The target is an RNase H type-1 domain-containing protein from the Patescibacteria group.

Target sequence: MNNSLSIFCDGGARGNPGPAASAFVVRDSTGKTLHKQGFYLGTATNNQAEYQAVIESLKWLLNNCKTDQLVNYYLDSLLVVNQLKGLYKIKDTILKLKYLEIKNLIESGKSNIANFIYIPREQNSPADELVNLTLNKANF

Starting minibinder sequence: ENEIPLKIEKKSENTVILYYKSKDGRKKPKYEHTKEELRKAVKNPDFKRLSRILREFIKRFLK

This is the structural model for those sequences.
Amino acid sequence: MNNSLSIFCDGGARGNPGPAASAFVVRDSTGKTLHKQGFYLGTATNNQAEYQAVIESLKWLLNNCKTDQLVNYYLDSLLVVNQLKGLYKIKDTILKLKYLEIKNLIESGKSNIANFIYIPREQNSPADELVNLTLNKANF
Amino acid sequence: ENEIPLKIEKKSENTVILYYKSKDGRKKPKYEHTKEELRKAVKNPDFKRLSRILREFIKRFLK
């Protein structure tokens, strides 16, 4: 049996900063959606929302995946992907703190985070749609 | 059951390094912060989205 998961993350704000939401979608190796969730954040930047989507998905993994999992992350921000891979310096204090939290969550879990992968936004529609739905429900 | 330790390492009067000790004993990741940067971060609307443990460490350090 294949033990890999694909996690699609997105975040966005209406204004930068502005009303913001995060979302993630978990799919198994066959492409079946196992879980999806959106989070209204209050006021945040686009990048803060992107990082928070990763954080929330890692919390879900910690609570719901008790065996070794190979996990690939997909995001539609090349900057964020390269920061999470350690290739780009993070200068923003809140993002540095979120990055520290991400690394702690990875170390706490049983899942093997194999890659952070950039994809074009049109390939991230399930997560993007959930961000927009979340913001629309909050009247933003 | 492992509590993953958040550590604060004073580098100078106003500069700290925050890190989590990894399973292999290395201090990674490391990021430097000034007290001024952390005080500004506490006022950021998104600060509440950080974990309780991290928020409490920062607030305690700033006292």

All structures and effects on binding described here are computed predictions, not laboratory measurements.

The first candidate, Ile4Leu, has a far looser predicted grip on the target than the starting design. The binder's Ile4 lies in a loop against target Glu107, and with leucine there the binder cannot be placed reliably. The two side chains are equally large and hydrophobic, so branching may matter, but the contact alone does not explain so large a loss.

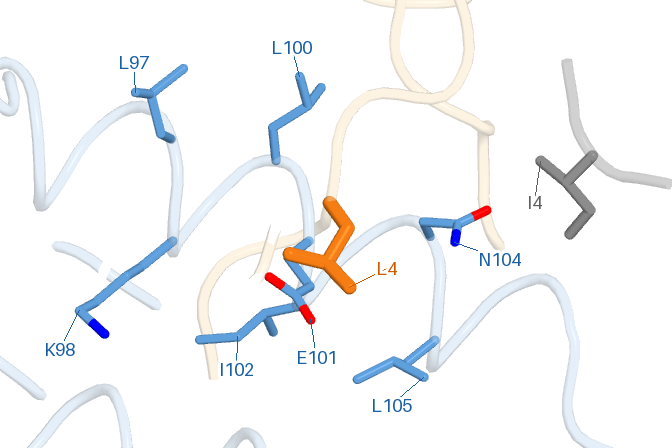
Ile4Leu laid onto the earlier pose, with the old side chain gray, the new one orange and target residues, including Leu100, Asn104 and Leu105, blue. Throughout, dashed lines are the polar contacts of just the one model drawn; the description keeps to bonds found in a majority of the models.

The substitution Asn44Glu is classed as enhancing predicted affinity. This binder loop residue keeps its contact with target Ile94 and adds a hydrogen bond to target Gln48, while binder Ala41 settles against target Thr93. The longer side chain's new bond probably outweighs the cost of bringing a negative charge near target Asp92. Asn44Glu is carried forward.

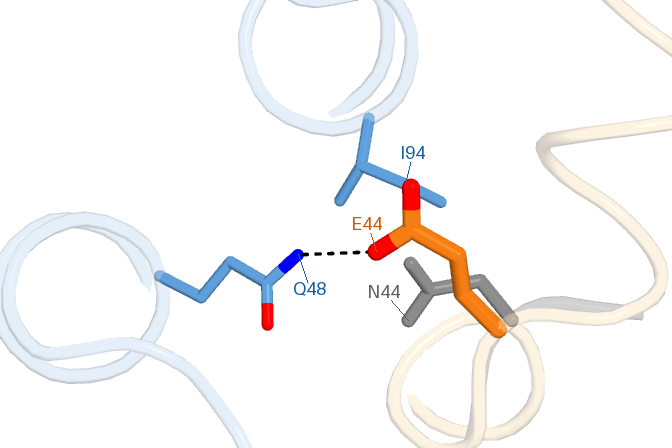
Asn44Glu beside target Gln48 and Ile94.

With Glu37Ser, modelled recognition of the target is far poorer than in the best design so far. Glu37, in the binder's first helix, only grazes target Thr93, yet the serine candidate has no dependable bound arrangement. So light a contact cannot account for this, though serine's low preference for helices may contribute.

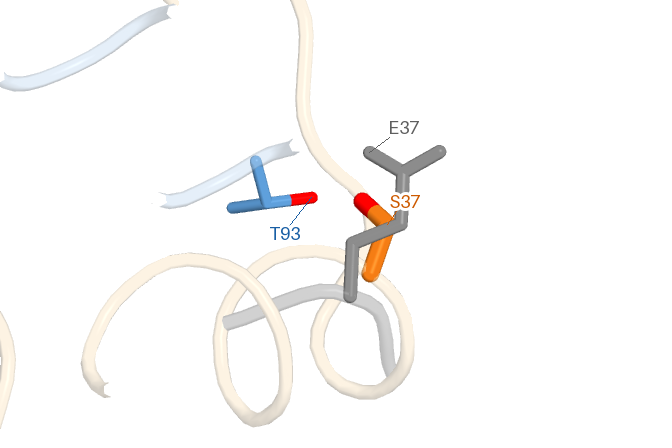
Glu37Ser laid onto the earlier pose, beside target Thr93.

As far as predicted binding goes, Glu37His is neutral. Histidine brushes target Thr93 just as glutamate does. The binder's Tyr20 and Tyr31 gain contacts with target Asn104 and Ile90 respectively, while its Leu6 leaves target Leu100. A negative charge thus seems unnecessary at position 37, and serine's shortcoming may be size or helix stability. Glu37 stays.

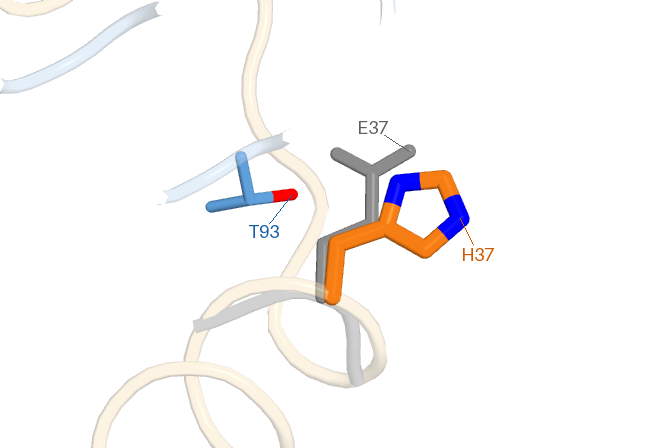
Glu37His beside target Thr93.

Against the best design so far, Val42Ile is predicted to leave binding about unchanged. Neither side chain makes lasting contact with the target from this position in the binder's first helix, so the extra carbon presumably has nothing to add to the interface. Val42 is retained.

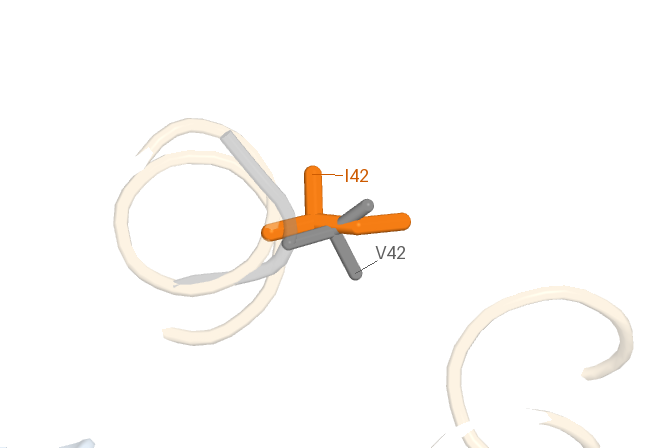
Val42Ile, with no target residue near enough to draw.

Were the binder to take on Ser51Phe, the expected result would be a large loss of binding. Its loop residue Ser51 hydrogen-bonds through the backbone to target Glu101, whereas the phenylalanine candidate yields no trustworthy complex. Phenylalanine has the same backbone groups, so the likely difficulty is fitting a bulky ring where the chains approach closely.

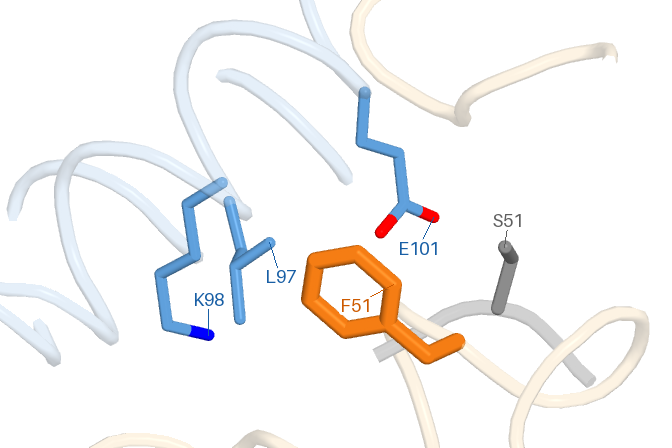
Ser51Phe laid onto the earlier pose, near target Leu97, Lys98 and Glu101.

The Phe47Ile candidate's computed grip is looser than that of the best design so far. Phe47, in the binder's second helix, rests against target Ile94, which isoleucine scarcely reaches. The broad aromatic ring probably covers this hydrophobic side chain in a way the shorter, branched replacement cannot.

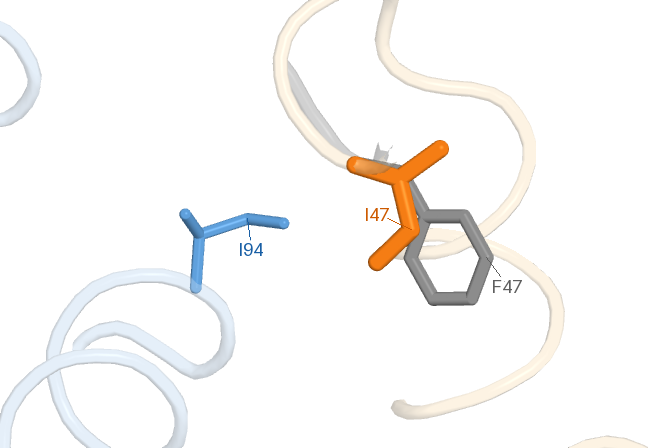
Phe47Ile beside target Ile94.

Lys23Arg is classed as neutral for predicted affinity. Either residue in this binder loop lies against target Glu107 and bonds to it through the binder's backbone. Arginine also shows a hydrogen bond to that glutamate's backbone, without evident benefit. The two long, positive side chains appear interchangeable here, and Lys23 stays.

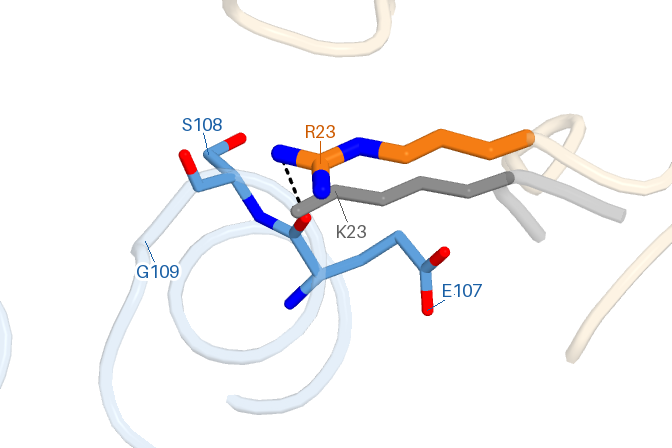
Lys23Arg beside target Glu107, Ser108 and Gly109.

In the Ile58Val candidate, predicted recognition roughly equals that of the best design so far. Shortening this residue in the binder's third helix removes its contact with target Leu97. Elsewhere, binder Tyr31 engages target Ile90 and the backbone of binder Glu32 bonds to target Lys96, while binder Lys23 loses its packing against target Glu107. These changes may cancel out, and the substitution is not kept.

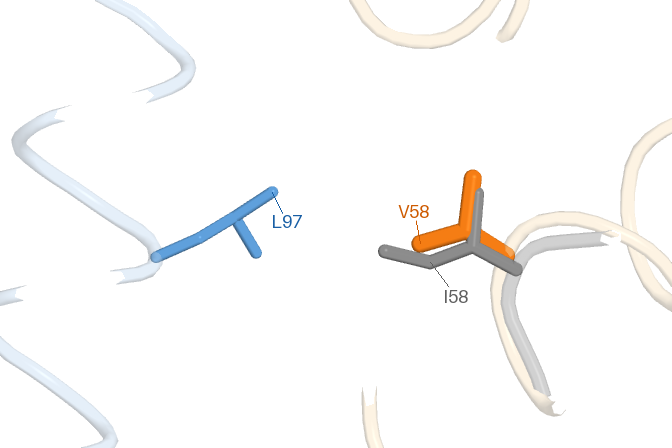
Ile58Val beside target Leu97.

For modelled binding, Leu50Ala is strongly detrimental. The binder's loop residue Leu50 nestles against target Leu97 and Lys98. With alanine the binder shifts, and the residue merely skims target Leu87 and Tyr88. Binder Leu6 also loses target Leu100, and binder Tyr20 loses target Lys103 and Glu107. This suggests that leucine's hydrophobic bulk holds the wider interface in register.

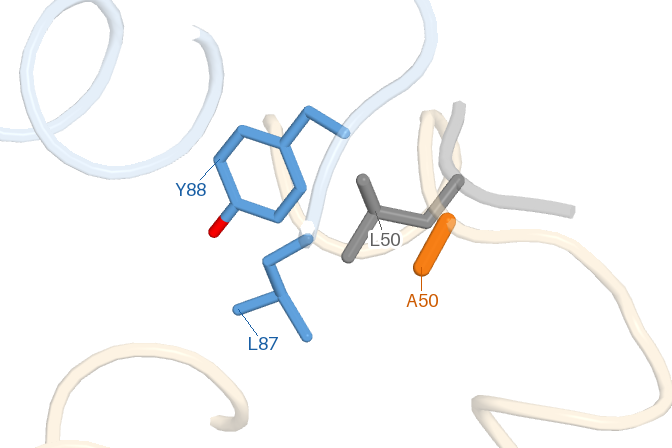
Leu50Ala near target Leu87 and Tyr88, with the old binder laid onto the new pose.

Compared with the best design so far, Leu54Lys is predicted to make a much poorer binder. Leu54, in the binder's third helix, touches target Leu97 only lightly, but with lysine no reliable placement emerges. A charge may be costly beside that hydrophobic residue, or it may disturb the binder's own packing.

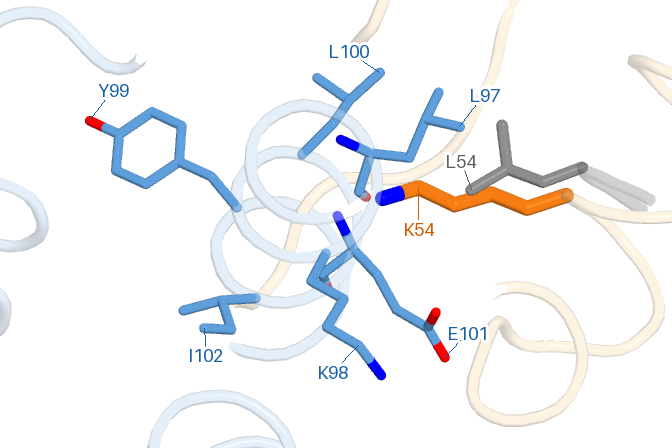
Leu54Lys laid onto the earlier pose, alongside target Leu97 through Ile102.

Giving the binder Asn2Leu is expected to improve binding. Asn2, in the binder's opening loop, has no persistent target contact, while leucine just reaches target Ser108. The binder also gains a backbone hydrogen bond from Ile4 and packing from Tyr20, both with target Asn104, and its Tyr31 bonds to the backbone of target Ile90. The benefit may owe more to this better seating than to leucine's own light contact. Asn2Leu is carried forward with Asn44Glu.

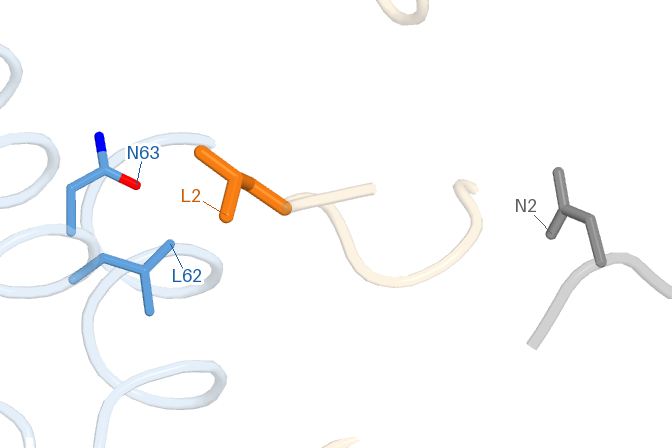
Asn2Leu near target Leu62 and Asn63, with the old binder laid onto the new pose.

The Ser22Thr candidate's predicted grip is about as tight as before. Both residues lie against target Glu107 from the binder's second strand, so the added methyl group seems to offer little. Binder Tyr31 loses its packing with target Ile90, and binder Glu37 loses a salt bridge to target Lys96, at no clear cost. Ser22 stays.

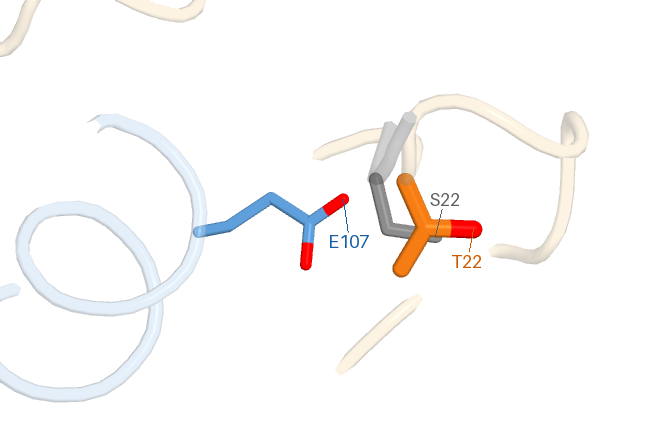
Ser22Thr beside target Glu107.

The predictions class Lys30Val as affinity-neutral. Lys30, in a binder loop, makes no consistent contact, whereas valine meets target Tyr99 and Leu100. The binder's Leu2, Ile4 and Leu18 also gain packing, but its Ile4 and Lys23 each lose an interaction with target Glu107, and its Glu37 loses the salt bridge. The added hydrophobic contact looks like an even trade, and Lys30 is retained.

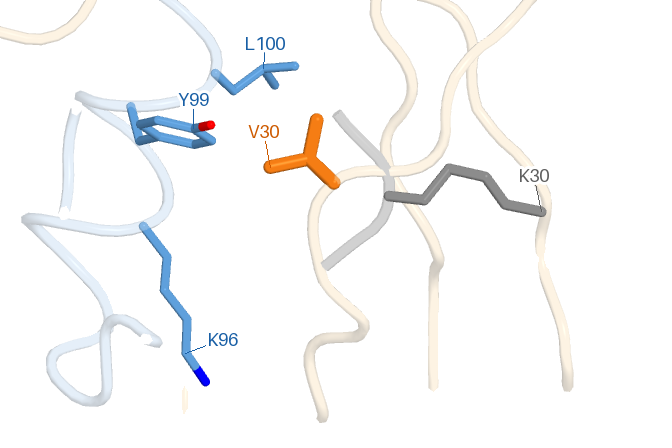
Lys30Val beside target Lys96, Tyr99 and Leu100.

With His33Tyr, computed recognition is poorer than in the best design so far. His33, on the binder's fourth strand, sits against target Lys96 and Leu97. Tyrosine keeps both, reaches target Thr93 and bonds to the backbone of target Lys96. However, binder Ile4 loses its hold on target Asn104 and Glu107, and binder Tyr31 its packing with target Ile90. The larger ring may improve the local fit while unsettling the rest.

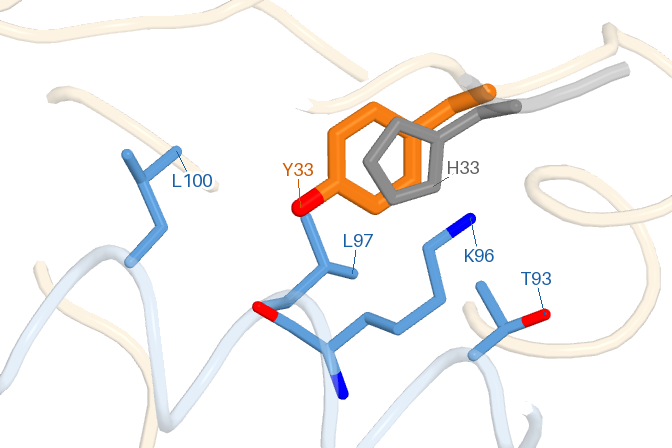
His33Tyr beside target Thr93, Lys96, Leu97 and Leu100.

Where predicted binding is concerned, Leu50Glu is highly detrimental. Replacing the binder leucine that lies against target Leu97 and Lys98 leaves no credible bound structure, even though glutamate could in principle pair with the lysine. Together with the alanine result, this suggests that the position needs both bulk and hydrophobicity.

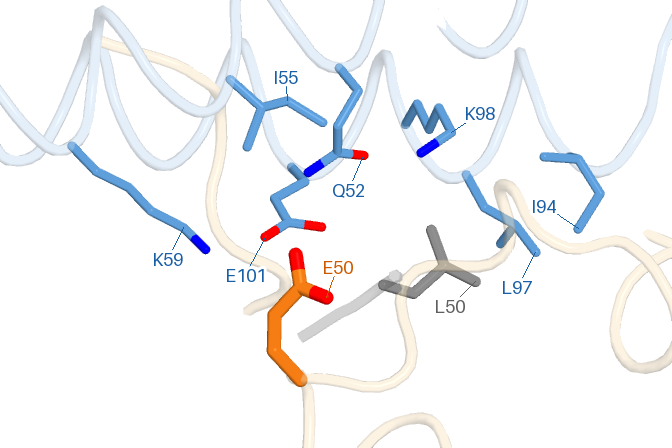
Leu50Glu laid onto the earlier pose, near target Ile94, Leu97, Lys98 and Glu101.

Against the best design so far, Tyr31Ile is predicted to give a poorer binder. From its binder loop, Tyr31 contacts target Ile90, Lys96 and Tyr99 and hydrogen-bonds to the Ile90 backbone. Isoleucine keeps target Lys96 and Tyr99 and adds Leu100, but loses both links to Ile90. Hydrophobic contact alone apparently cannot replace tyrosine's reach and hydroxyl group.

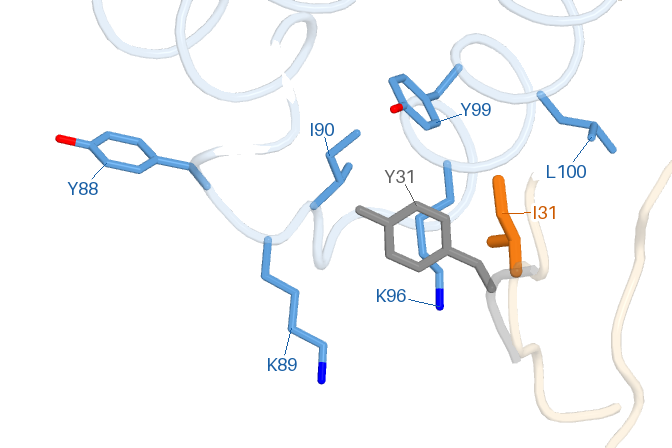
Tyr31Ile beside target Ile90, Lys96, Tyr99 and Leu100.

Were the binder to carry Tyr31Ala, the predicted result would be weaker binding. Alanine sustains none of tyrosine's contacts with target Ile90, Lys96 and Tyr99, and binder Glu37 loses its salt bridge. Both replacements lack the ring and the bond to target Ile90, which supports the view that these make tyrosine useful here.

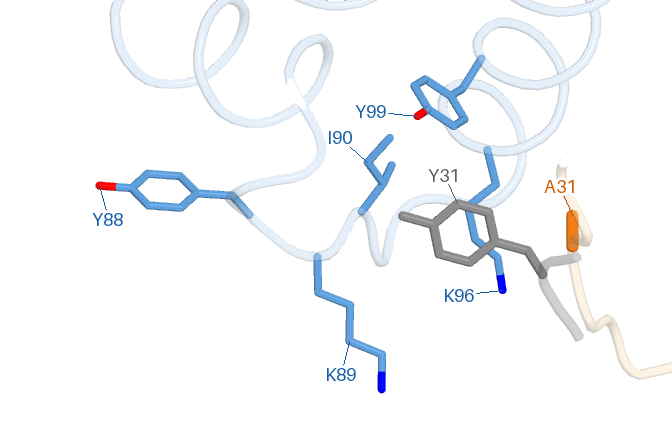
Tyr31Ala beside target Ile90, Lys96 and Tyr99.

The Arg49Asn candidate's modelled grip is tighter than that of the best design so far. Arg49, in the binder's second helix, bonds to the backbones of target Tyr40 and Leu41 and leans on Leu41. Asparagine gives up Tyr40, keeps both Leu41 interactions and bonds through its own backbone to target Gln52. Binder Lys48 also gains a bond to the target's Leu41 backbone. The shorter, neutral side chain may let the helix sit closer, outweighing the loss of binder His33's contact with target Leu97 and of binder Glu37's salt bridge. Arg49Asn is kept.

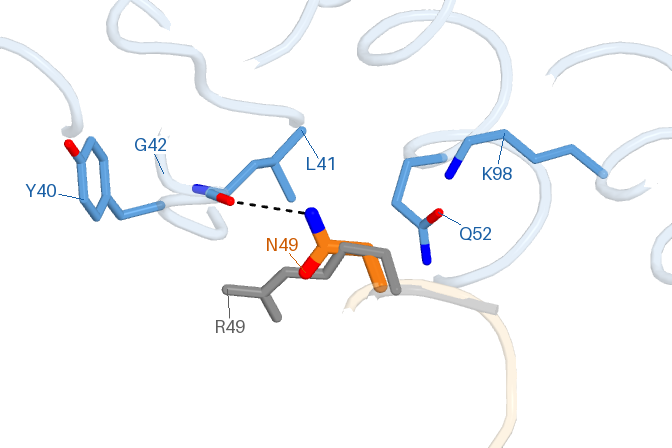
Arg49Asn beside target Tyr40, Leu41, Gly42, Gln52 and Lys98.

The best design overall combines Asn2Leu, Asn44Glu and Arg49Asn. It is predicted to bind far better than the starting design, with a confidently modelled interface.

Final sequence: ELEIPLKIEKKSENTVILYYKSKDGRKKPKYEHTKEELRKAVKEPDFKNLSRILREFIKRFLK

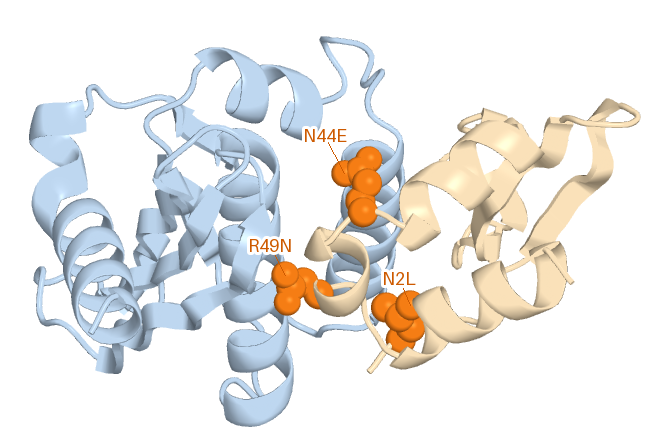
The final complex, with the target pale blue, the binder pale orange and the Asn2Leu, Asn44Glu and Arg49Asn side chains as orange spheres.

The predictions favor a binder that covers the target helix from Thr93 to Ser108 with well-fitted, mostly hydrophobic side chains. On the binder, that means leucine at 50 and 54 by target Leu97, phenylalanine at 47 over target Ile94, and tyrosine at 31 reaching the backbone of target Ile90. At the helix's far end they favor binder Ile4 and Leu2, the latter lying against target Asn104 and Leu105 in the final model. Binder Leu6, Tyr20 and Pro29 also line this helix, though no alternatives are tested.

For polar contacts, the predictions prefer binder Glu44 bonding to target Gln48, a compact asparagine at 49 beside target Leu41 and Gln52, and a small residue such as serine at 51 by target Glu101. Lysine or arginine at binder position 23 suits target Glu107, and positions 22, 30, 42 and 58 tolerate the replacements tried.

They disfavor charge at binder positions 50 and 54, smaller side chains at 31, 47 and 50, and bulkier aromatic ones at 33 and 51. Leucine at 4 and serine at 37 are also best avoided, for reasons the contacts leave unclear. New local contacts are worth judging against whatever they displace across the rest of the interface.